The binder covers a largely hydrophobic face of the target, made of several strands and the loops around them, with charged and polar side chains along its rim. The target is an IrrE N-terminal-like domain-containing protein from a Bacteroidota bacterium.

Target sequence: MRSVTDYYQELLTKYSGTINFKRICADEEILAVKGILPDGLNGFFISDGDRKVIVLNEKISYEERRDWAFHELWHALKSPQSSTYHGSIKEEYKANLFAALCRAPVVREGDTIESVREKYNCSIWLAKFRLDYAVKQLQR

Starting minibinder, 74 residues: MKKVIKRVKKFARSIFKNLLSMLKKADKRAAEDEDEDGRDRREEEEYQFLIRILEKAEEFFEKFYKQKEEKKKK

Folding the sequences together gives this model.
Amino acid sequence: MRSVTDYYQELLTKYSGTINFKRICADEEILAVKGILPDGLNGFFISDGDRKVIVLNEKISYEERRDWAFHELWHALKSPQSSTYHGSIKEEYKANLFAALCRAPVVREGDTIESVREKYNCSIWLAKFRLDYAVKQLQR
Amino acid sequence: MKKVIKRVKKFARSIFKNLLSMLKKADKRAAEDEDEDGRDRREEEEYQFLIRILEKAEEFFEKFYKQKEEKKKK
């Protein structure tokens, strides 16, 4: 079974070190659109079994939408056969980790949520997730 | 119930509208290389795709509100 980290490294290799949401969507035939969504829903993934659609909440900031775009991209790349409403804890963890790696690839000892956000222009949740993941890796 | 159905349709239609706009932009690039039969097939396939996505989006939003109601009972 491929880990999220293994898959992320494969994408880095495929795209020569540059991860671009729109380019990946174009290559994978994924349509990404904005829409009016209920409060509390930042995005979701749906498919008709053939075509894949990522829908993002038009009411959140560009910076947050970009982070959530990578969260939904994980679902589109790995679970294309059904609509996803932020499903199981395990699948949501994988989507968050994928987004965190794509958007905040390098963190160092001493980094804080604020320093990661300054460096990558990411959301609070993504910076926190990325730092929490780095701590877990040290505890193996 | 009637408010939820109205909201679900609003959300799904916003997605439908934006997908339609995206497909129309892509169609301009394809139209110069197609014969009439190819264009008719593409337009029908796009229409069926839009309908399926609209239905799935409505289904998703109905489930979203159902789960939201279950959380309120806790």

Every structure and effect described here comes from a computed model of the interface, not from measurement. The binder's first helix lies along target Leu31 to Pro38, and its second crosses target Phe44 and Ile46, reaching Arg51 at one end and Pro38 at the other. Each design is built on and compared with the reference, the best design so far, initially the starting one. Mutations are always in the binder, and the residues they contact belong to the target.

Phe11Tyr adds a hydroxyl to a first-helix ring that rests on target Ile36, Leu37 and Pro38. It is predicted to be tolerated, with no real gain, so the reference stays. Tyrosine keeps the same contacts, suggesting that the hydroxyl finds room but contributes little.

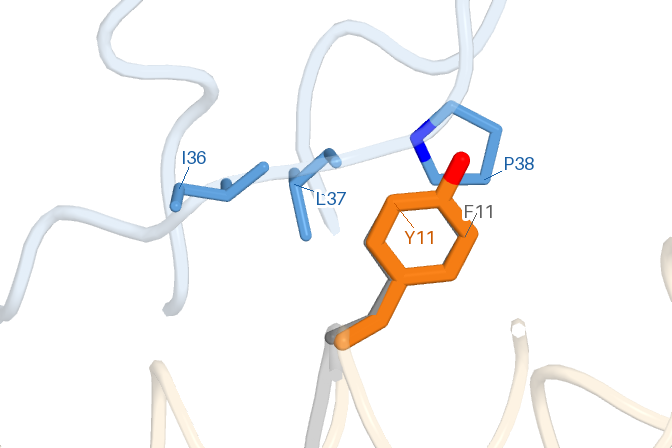
Phe11Tyr beside target Ile36, Leu37 and Pro38, with the old side chain gray, the new one orange and the target blue. Throughout, dashed lines are the polar contacts of just the one model drawn; the discussion ignores those that don't recur across predictions.

Phe64Trp enlarges a second-helix ring lying against target Pro38 and Leu41. Predicted affinity is higher, and this design becomes the reference. The partners are unchanged, so the broader indole probably covers the same nonpolar loop surface more fully.

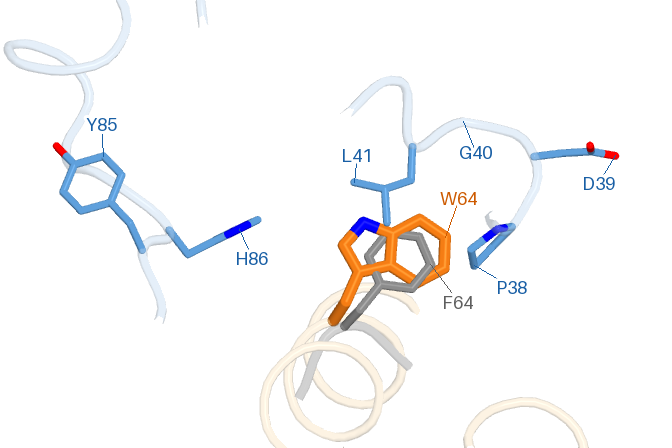
Phe64Trp with target Pro38, Leu41, Tyr85 and His86.

Leu23Gly/Lys56Tyr/Ala57Phe changes three lightly engaged residues: Leu23 grazes target Arg51, Lys56 brushes Ile46, Ser47, Ser83 and Thr84, and Ala57 just reaches Ile46. The design ranks far lower and is dropped. It has no reliable placement on the target. Glycine could loosen the first helix, or the new rings could crowd the interface, but these effects cannot be separated.

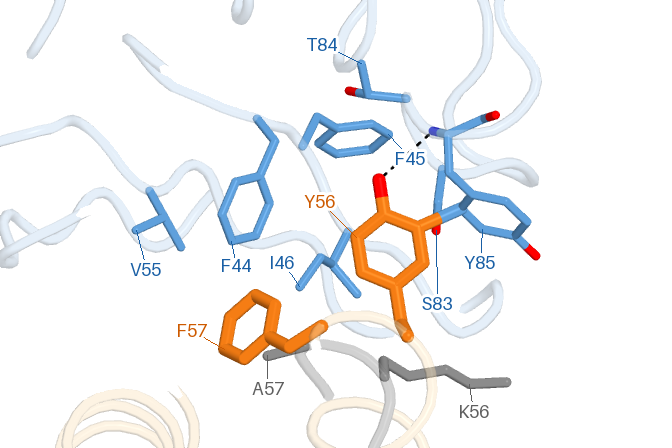
Lys56Tyr and Ala57Phe near target Phe44, Ile46, Ser83 and Thr84.

Leu19Ile/Lys56Glu/Phe61Trp alters the leucine on target Leu31, Val33 and Val53, the loosely contacting lysine, and the ring on Leu37, Pro38, Leu41 and Phe44. Together they are predicted to be very damaging, and none is kept. The binding mode becomes uncertain, and this design alone cannot show which mutation is responsible.

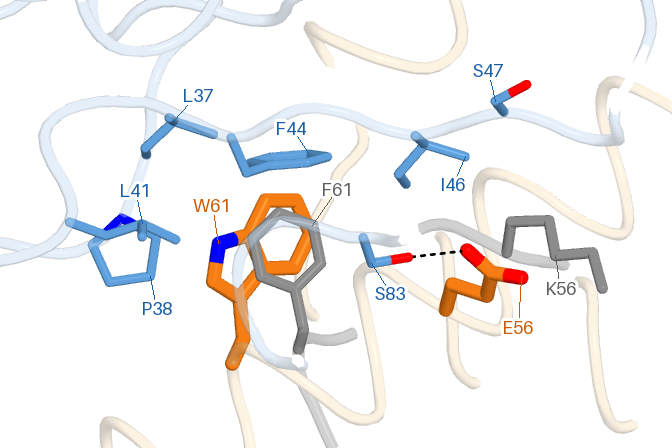
Phe61Trp and Lys56Glu with target Leu37, Pro38, Leu41, Phe44 and Ser47.

Phe61Trp next appears alone, replacing the ring that sits among target Leu37, Pro38, Leu41 and Phe44. Predicted affinity is much lower, so Phe61 stays. Again no dependable complex emerges, meaning this mutation would suffice to explain the previous result. The hollow may be too tight for an indole.

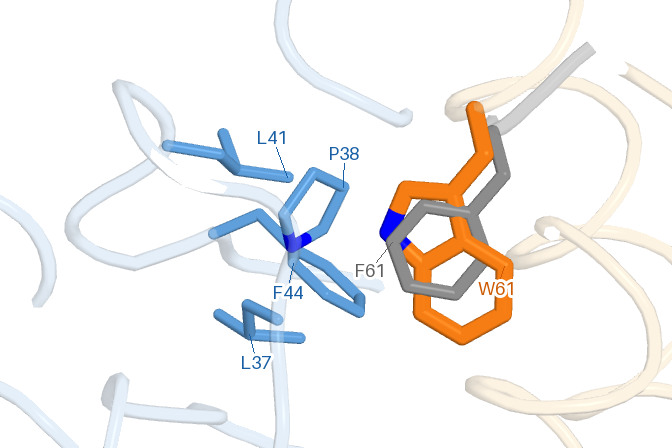
Phe61Trp among target Leu37, Pro38, Leu41 and Phe44.

Phe60Ile puts a branched aliphatic side chain where a ring touches target Leu41, Phe44 and Thr84. It is predicted to impair binding and is set aside. Isoleucine keeps Phe44 and picks up Ile46 but loses Leu41 and Thr84, probably for lack of reach. Binder Lys56 settles against target Ser47 and Asp48, while binder Leu19 and Phe49 lose Val53 and Asp48, respectively.

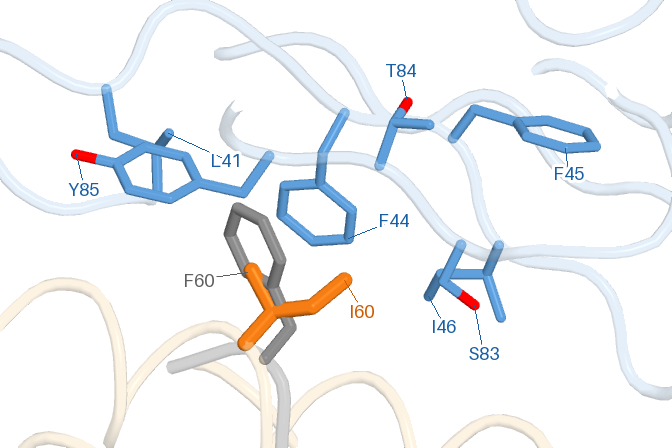
Phe60Ile with target Leu41, Phe44, Ile46 and Thr84.

Lys63Arg keeps the charge of a second-helix residue that has no consistent partner. Predicted affinity is essentially unchanged, as is the reference. Arginine only skims target Thr84, apparently too lightly to matter.

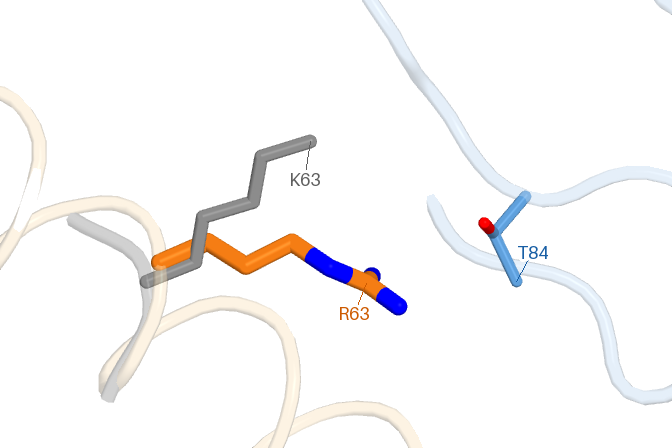
Lys63Arg near target Thr84.

Asn18Lys replaces a first-helix amide that hydrogen-bonds to the backbone of target Lys34. The design ranks about level and is not adopted. Lysine forms a salt bridge with target Glu58 instead, while binder Ser14 and Leu19 lose their packing on Ile36 and Leu31, respectively. The gain and losses may roughly cancel.

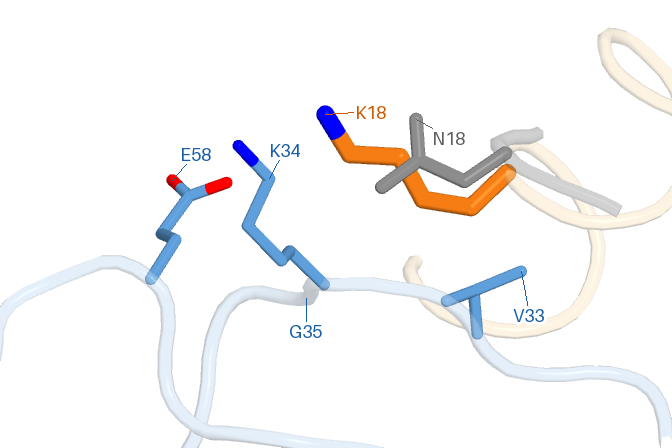
Asn18Lys with target Val33, Lys34, Gly35 and Glu58.

Ile15Ala/Ala57Pro/Tyr65Arg changes the isoleucine on target Phe44 and Val55, the alanine near Ile46, and the tyrosine on Pro38. The combination is predicted to impair binding severely and is discarded. The binder finds no well-defined position. Lost hydrophobic bulk and a proline within a helix are both plausible causes.

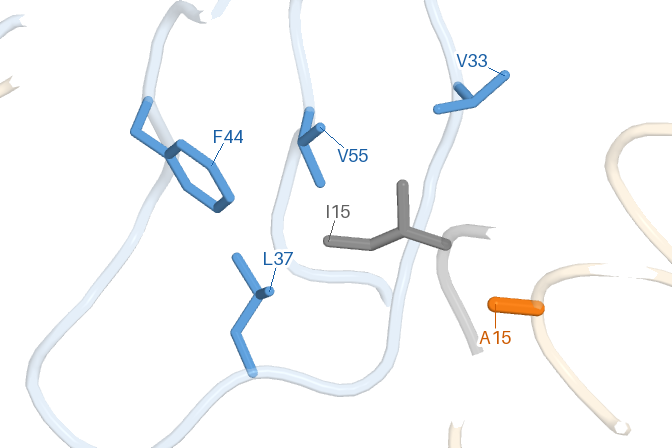
Ile15Ala, overlaid on the reference pose, with target Val33, Leu37, Phe44 and Val55.

Ser14Trp places a large ring where serine both touches target Ile36 and hydrogen-bonds to its backbone. Predicted affinity is lower, and serine stays. Tryptophan still lies against Ile36 but loses the hydrogen bond, which its extra surface seemingly cannot replace.

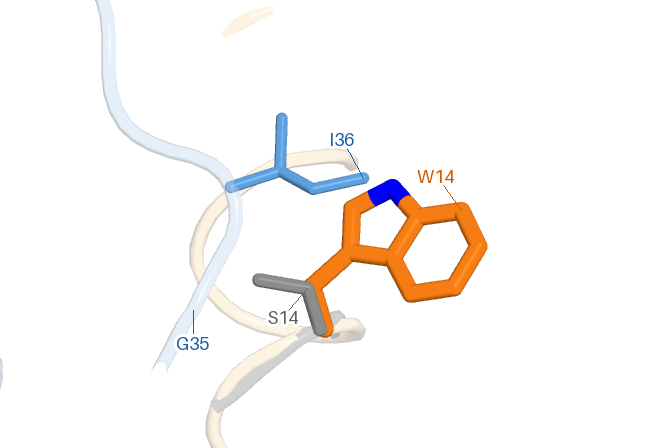
Ser14Trp beside target Gly35 and Ile36.

Phe61Tyr adds a hydroxyl to the ring surrounded by target Leu37, Pro38, Leu41 and Phe44. This is predicted to be highly damaging and is not kept. Tyrosine retains only Pro38, and its neighbours shift: binder Phe11 moves from target Ile36 to Phe44, Ala57 meets Phe44, and Trp64 meets Gly40. Taken with the tryptophan result, this suggests a snug site that accepts neither added bulk nor a polar group.

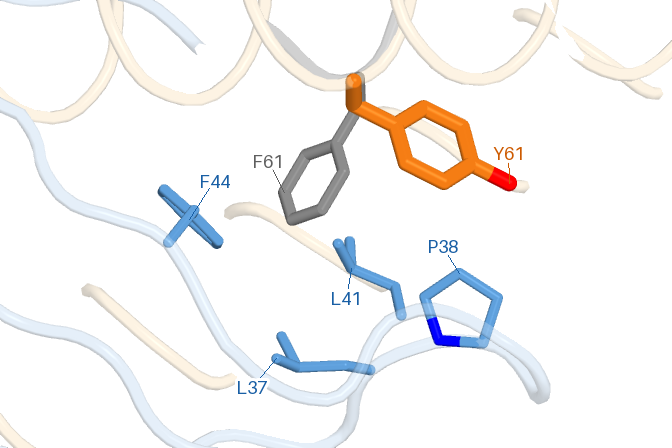
Phe61Tyr among target Leu37, Pro38, Leu41 and Phe44.

Met22Ala/Arg29Glu/Gln67Arg shortens the methionine on target Leu31 and Val33, reverses a charge with no regular partner, and replaces a glutamine hydrogen-bonded to His86. The design ranks lower, leaving the reference in place. Neither Ala22 nor Glu29 holds a contact, and Arg67 leans on Tyr85 instead. Losing the methionine's packing is a likely cost, though it is not tested alone.

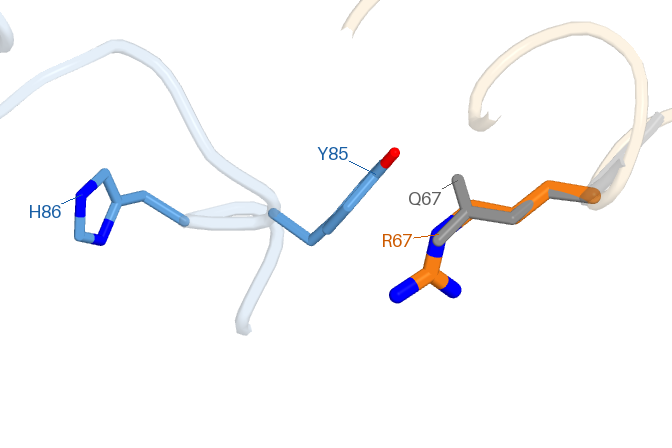
Gln67Arg with target Tyr85 and His86.

Leu19Val/Phe49Glu/Ala57Val alters the leucine on target Leu31, Val33 and Val53, the ring on Leu31, Asp48, Arg51 and Val53, and the alanine beside Ile46. Predicted affinity is far lower, and the design is dropped. Its placement is too uncertain to give contacts. Less cover for Leu31 and Val53, or a negative charge close to Asp48, could each contribute.

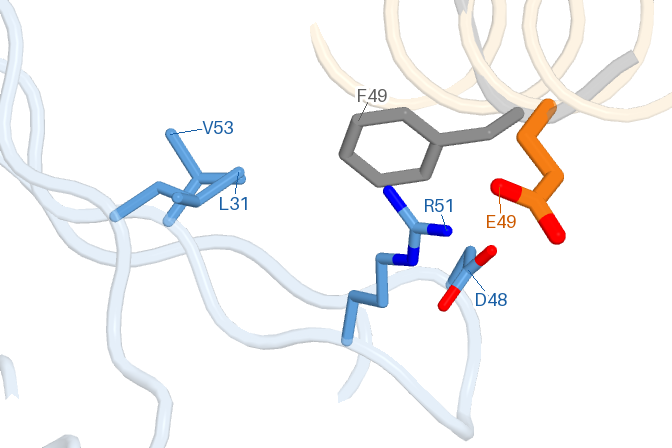
Phe49Glu, overlaid on the reference pose, with target Leu31, Asp48, Arg51 and Val53.

Glu46Asn/Ala57Leu/Lys63Arg changes two second-helix residues without steady partners, along with the alanine that just reaches target Ile46. The set is predicted to be advantageous, and all three mutations enter the reference. Asn46 hydrogen-bonds to target Arg51, Leu57 sits on target Phe44 and Ile46, and Arg63 hydrogen-bonds to His86. Binder Ile53 also gains Ser47 and Asp48 and Lys56 settles on target Ile46, although Phe61 loses Leu41. Fuller hydrophobic packing and new rim hydrogen bonds may both help. Lys63Arg was neutral alone, so the gain probably needs at least one of the others.

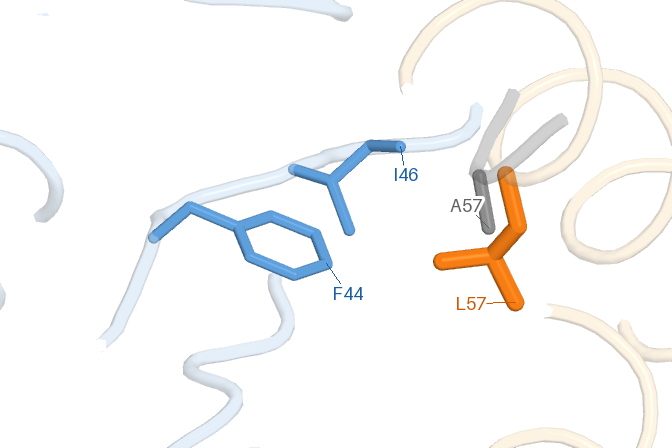
Ala57Leu against target Phe44 and Ile46.

Gln67Arg, now by itself, replaces a glutamine that only brushes target His86 in this reference. It is predicted to be tolerated without benefit and is not carried forward. Arginine hydrogen-bonds to His86, but such a bond at the edge may be worth little in competition with water.

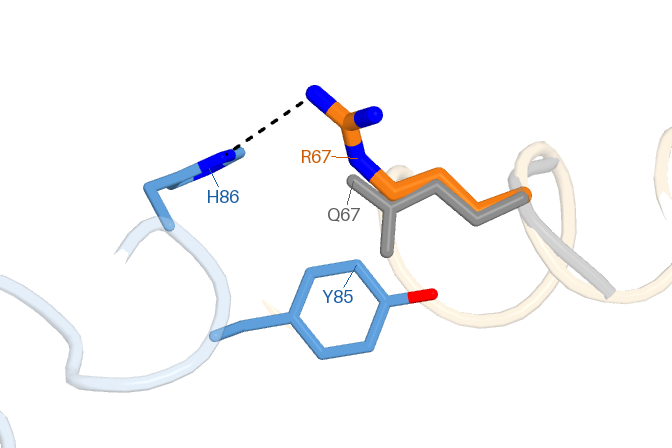
Gln67Arg near target Tyr85 and His86.

Asn46Trp exchanges the amide bonded to target Arg51 for an indole. The design ranks much lower, so asparagine stays. Tryptophan finds no lasting partner, and binder Ile53 loses Ser47 while Lys56 gains Asp48. The missing hydrogen bond probably matters, though these small contact changes may not explain so large a drop.

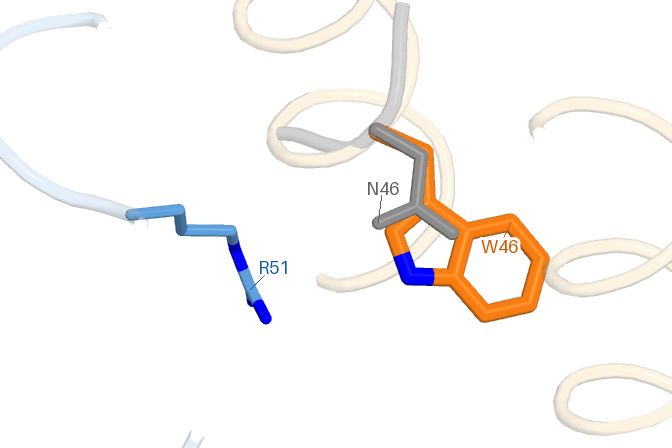
Asn46Trp beside target Arg51.

Arg52Tyr replaces a second-helix arginine that lies against target Asp48 and forms a salt bridge with it. Predicted affinity is far lower, and arginine is retained. Tyrosine still touches Asp48 but offers no charge. Binder Ile53 loses Ser47, Asp48 and Val53, while Phe61 regains Leu41, suggesting that the salt bridge holds this part of the helix down.

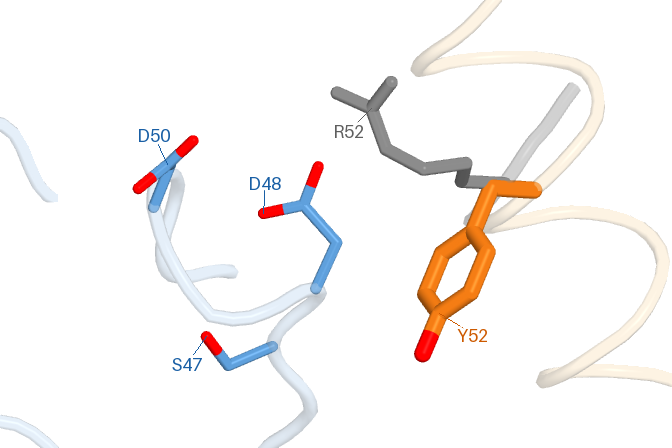
Arg52Tyr with target Ser47, Asp48 and Asp50.

Ile15Arg/Leu19Met/Phe60Met changes the isoleucine on target Phe44 and Val55, the leucine on Leu31 and Val33, and the ring on Leu41, Phe44 and Thr84. It is predicted to impair binding greatly and is not adopted. No trustworthy pose results. Burying arginine on hydrophobic strands is a likely problem, but the methionines may contribute too.

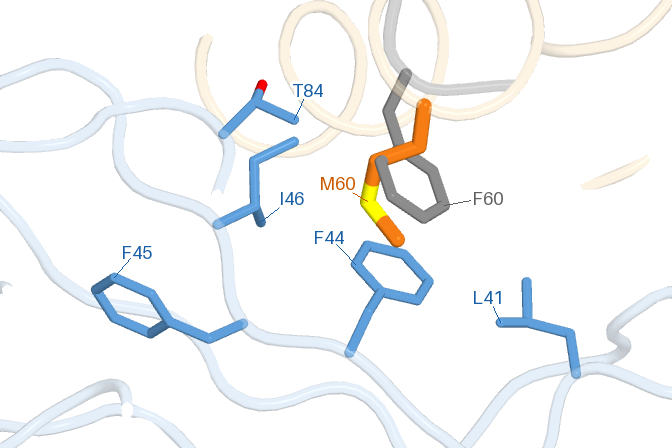
Phe60Met, overlaid on the reference pose, with target Leu41, Phe44, Ile46 and Thr84.

Leu19Arg/Phe49Leu/Phe60Tyr alters the leucine on target Leu31 and Val33, the ring on Leu31, Asp48, Arg51 and Val53, and the ring on Leu41, Phe44 and Thr84. This design ranks far lower and is discarded. Its binding mode is unresolved. A charge on the nonpolar strands could be costly, as could reshaping either ring.

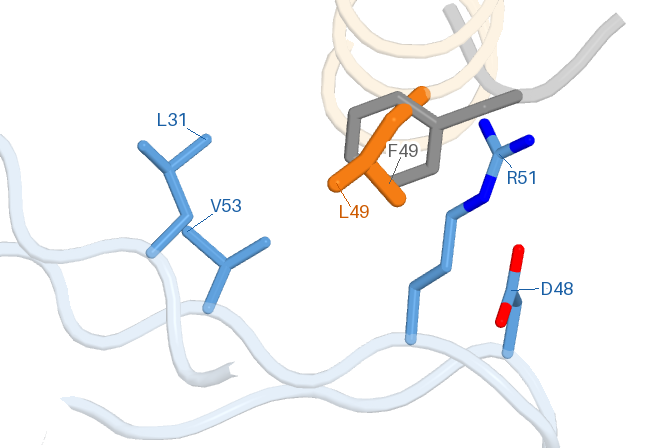
Phe49Leu with target Leu31, Asp48, Arg51 and Val53.

The best design overall carries Glu46Asn/Ala57Leu/Lys63Arg/Phe64Trp. It ranks far higher than the starting binder, and its interface is predicted with confidence.

Final sequence: MKKVIKRVKKFARSIFKNLLSMLKKADKRAAEDEDEDGRDRREEENYQFLIRILEKLEEFFERWYKQKEEKKKK

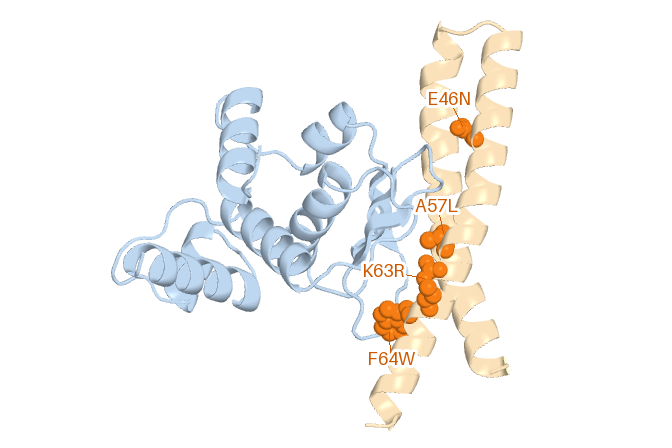
The final complex, with the target pale blue, the binder pale orange and the side chains that differ from the start as orange spheres.

For this target, the predictions favor a closely fitted hydrophobic centre. Binder positions 60 and 61 prefer phenylalanine around target Phe44, position 64 benefits from tryptophan on Pro38 and Leu41, and position 11 takes phenylalanine or tyrosine. Binder Ile15, Leu19, Met22, Phe49, Ile53 and Leu57 cover the strands and appear best kept nonpolar, although Ile53 is never varied and the others change only in combinations.

At the rim, the predictions favor binder Arg52 paired with target Asp48, and small hydrogen-bonding residues at binder positions 14 and 46, facing the Ile36 backbone and Arg51. Positions 18, 63 and 67 accept the basic residues tried, with no gain individually. The mutations to avoid are aromatic replacements at 14, 46 and 52, larger or more polar rings at 61, isoleucine at 60 and, more tentatively, charges or shortened side chains over the hydrophobic strands.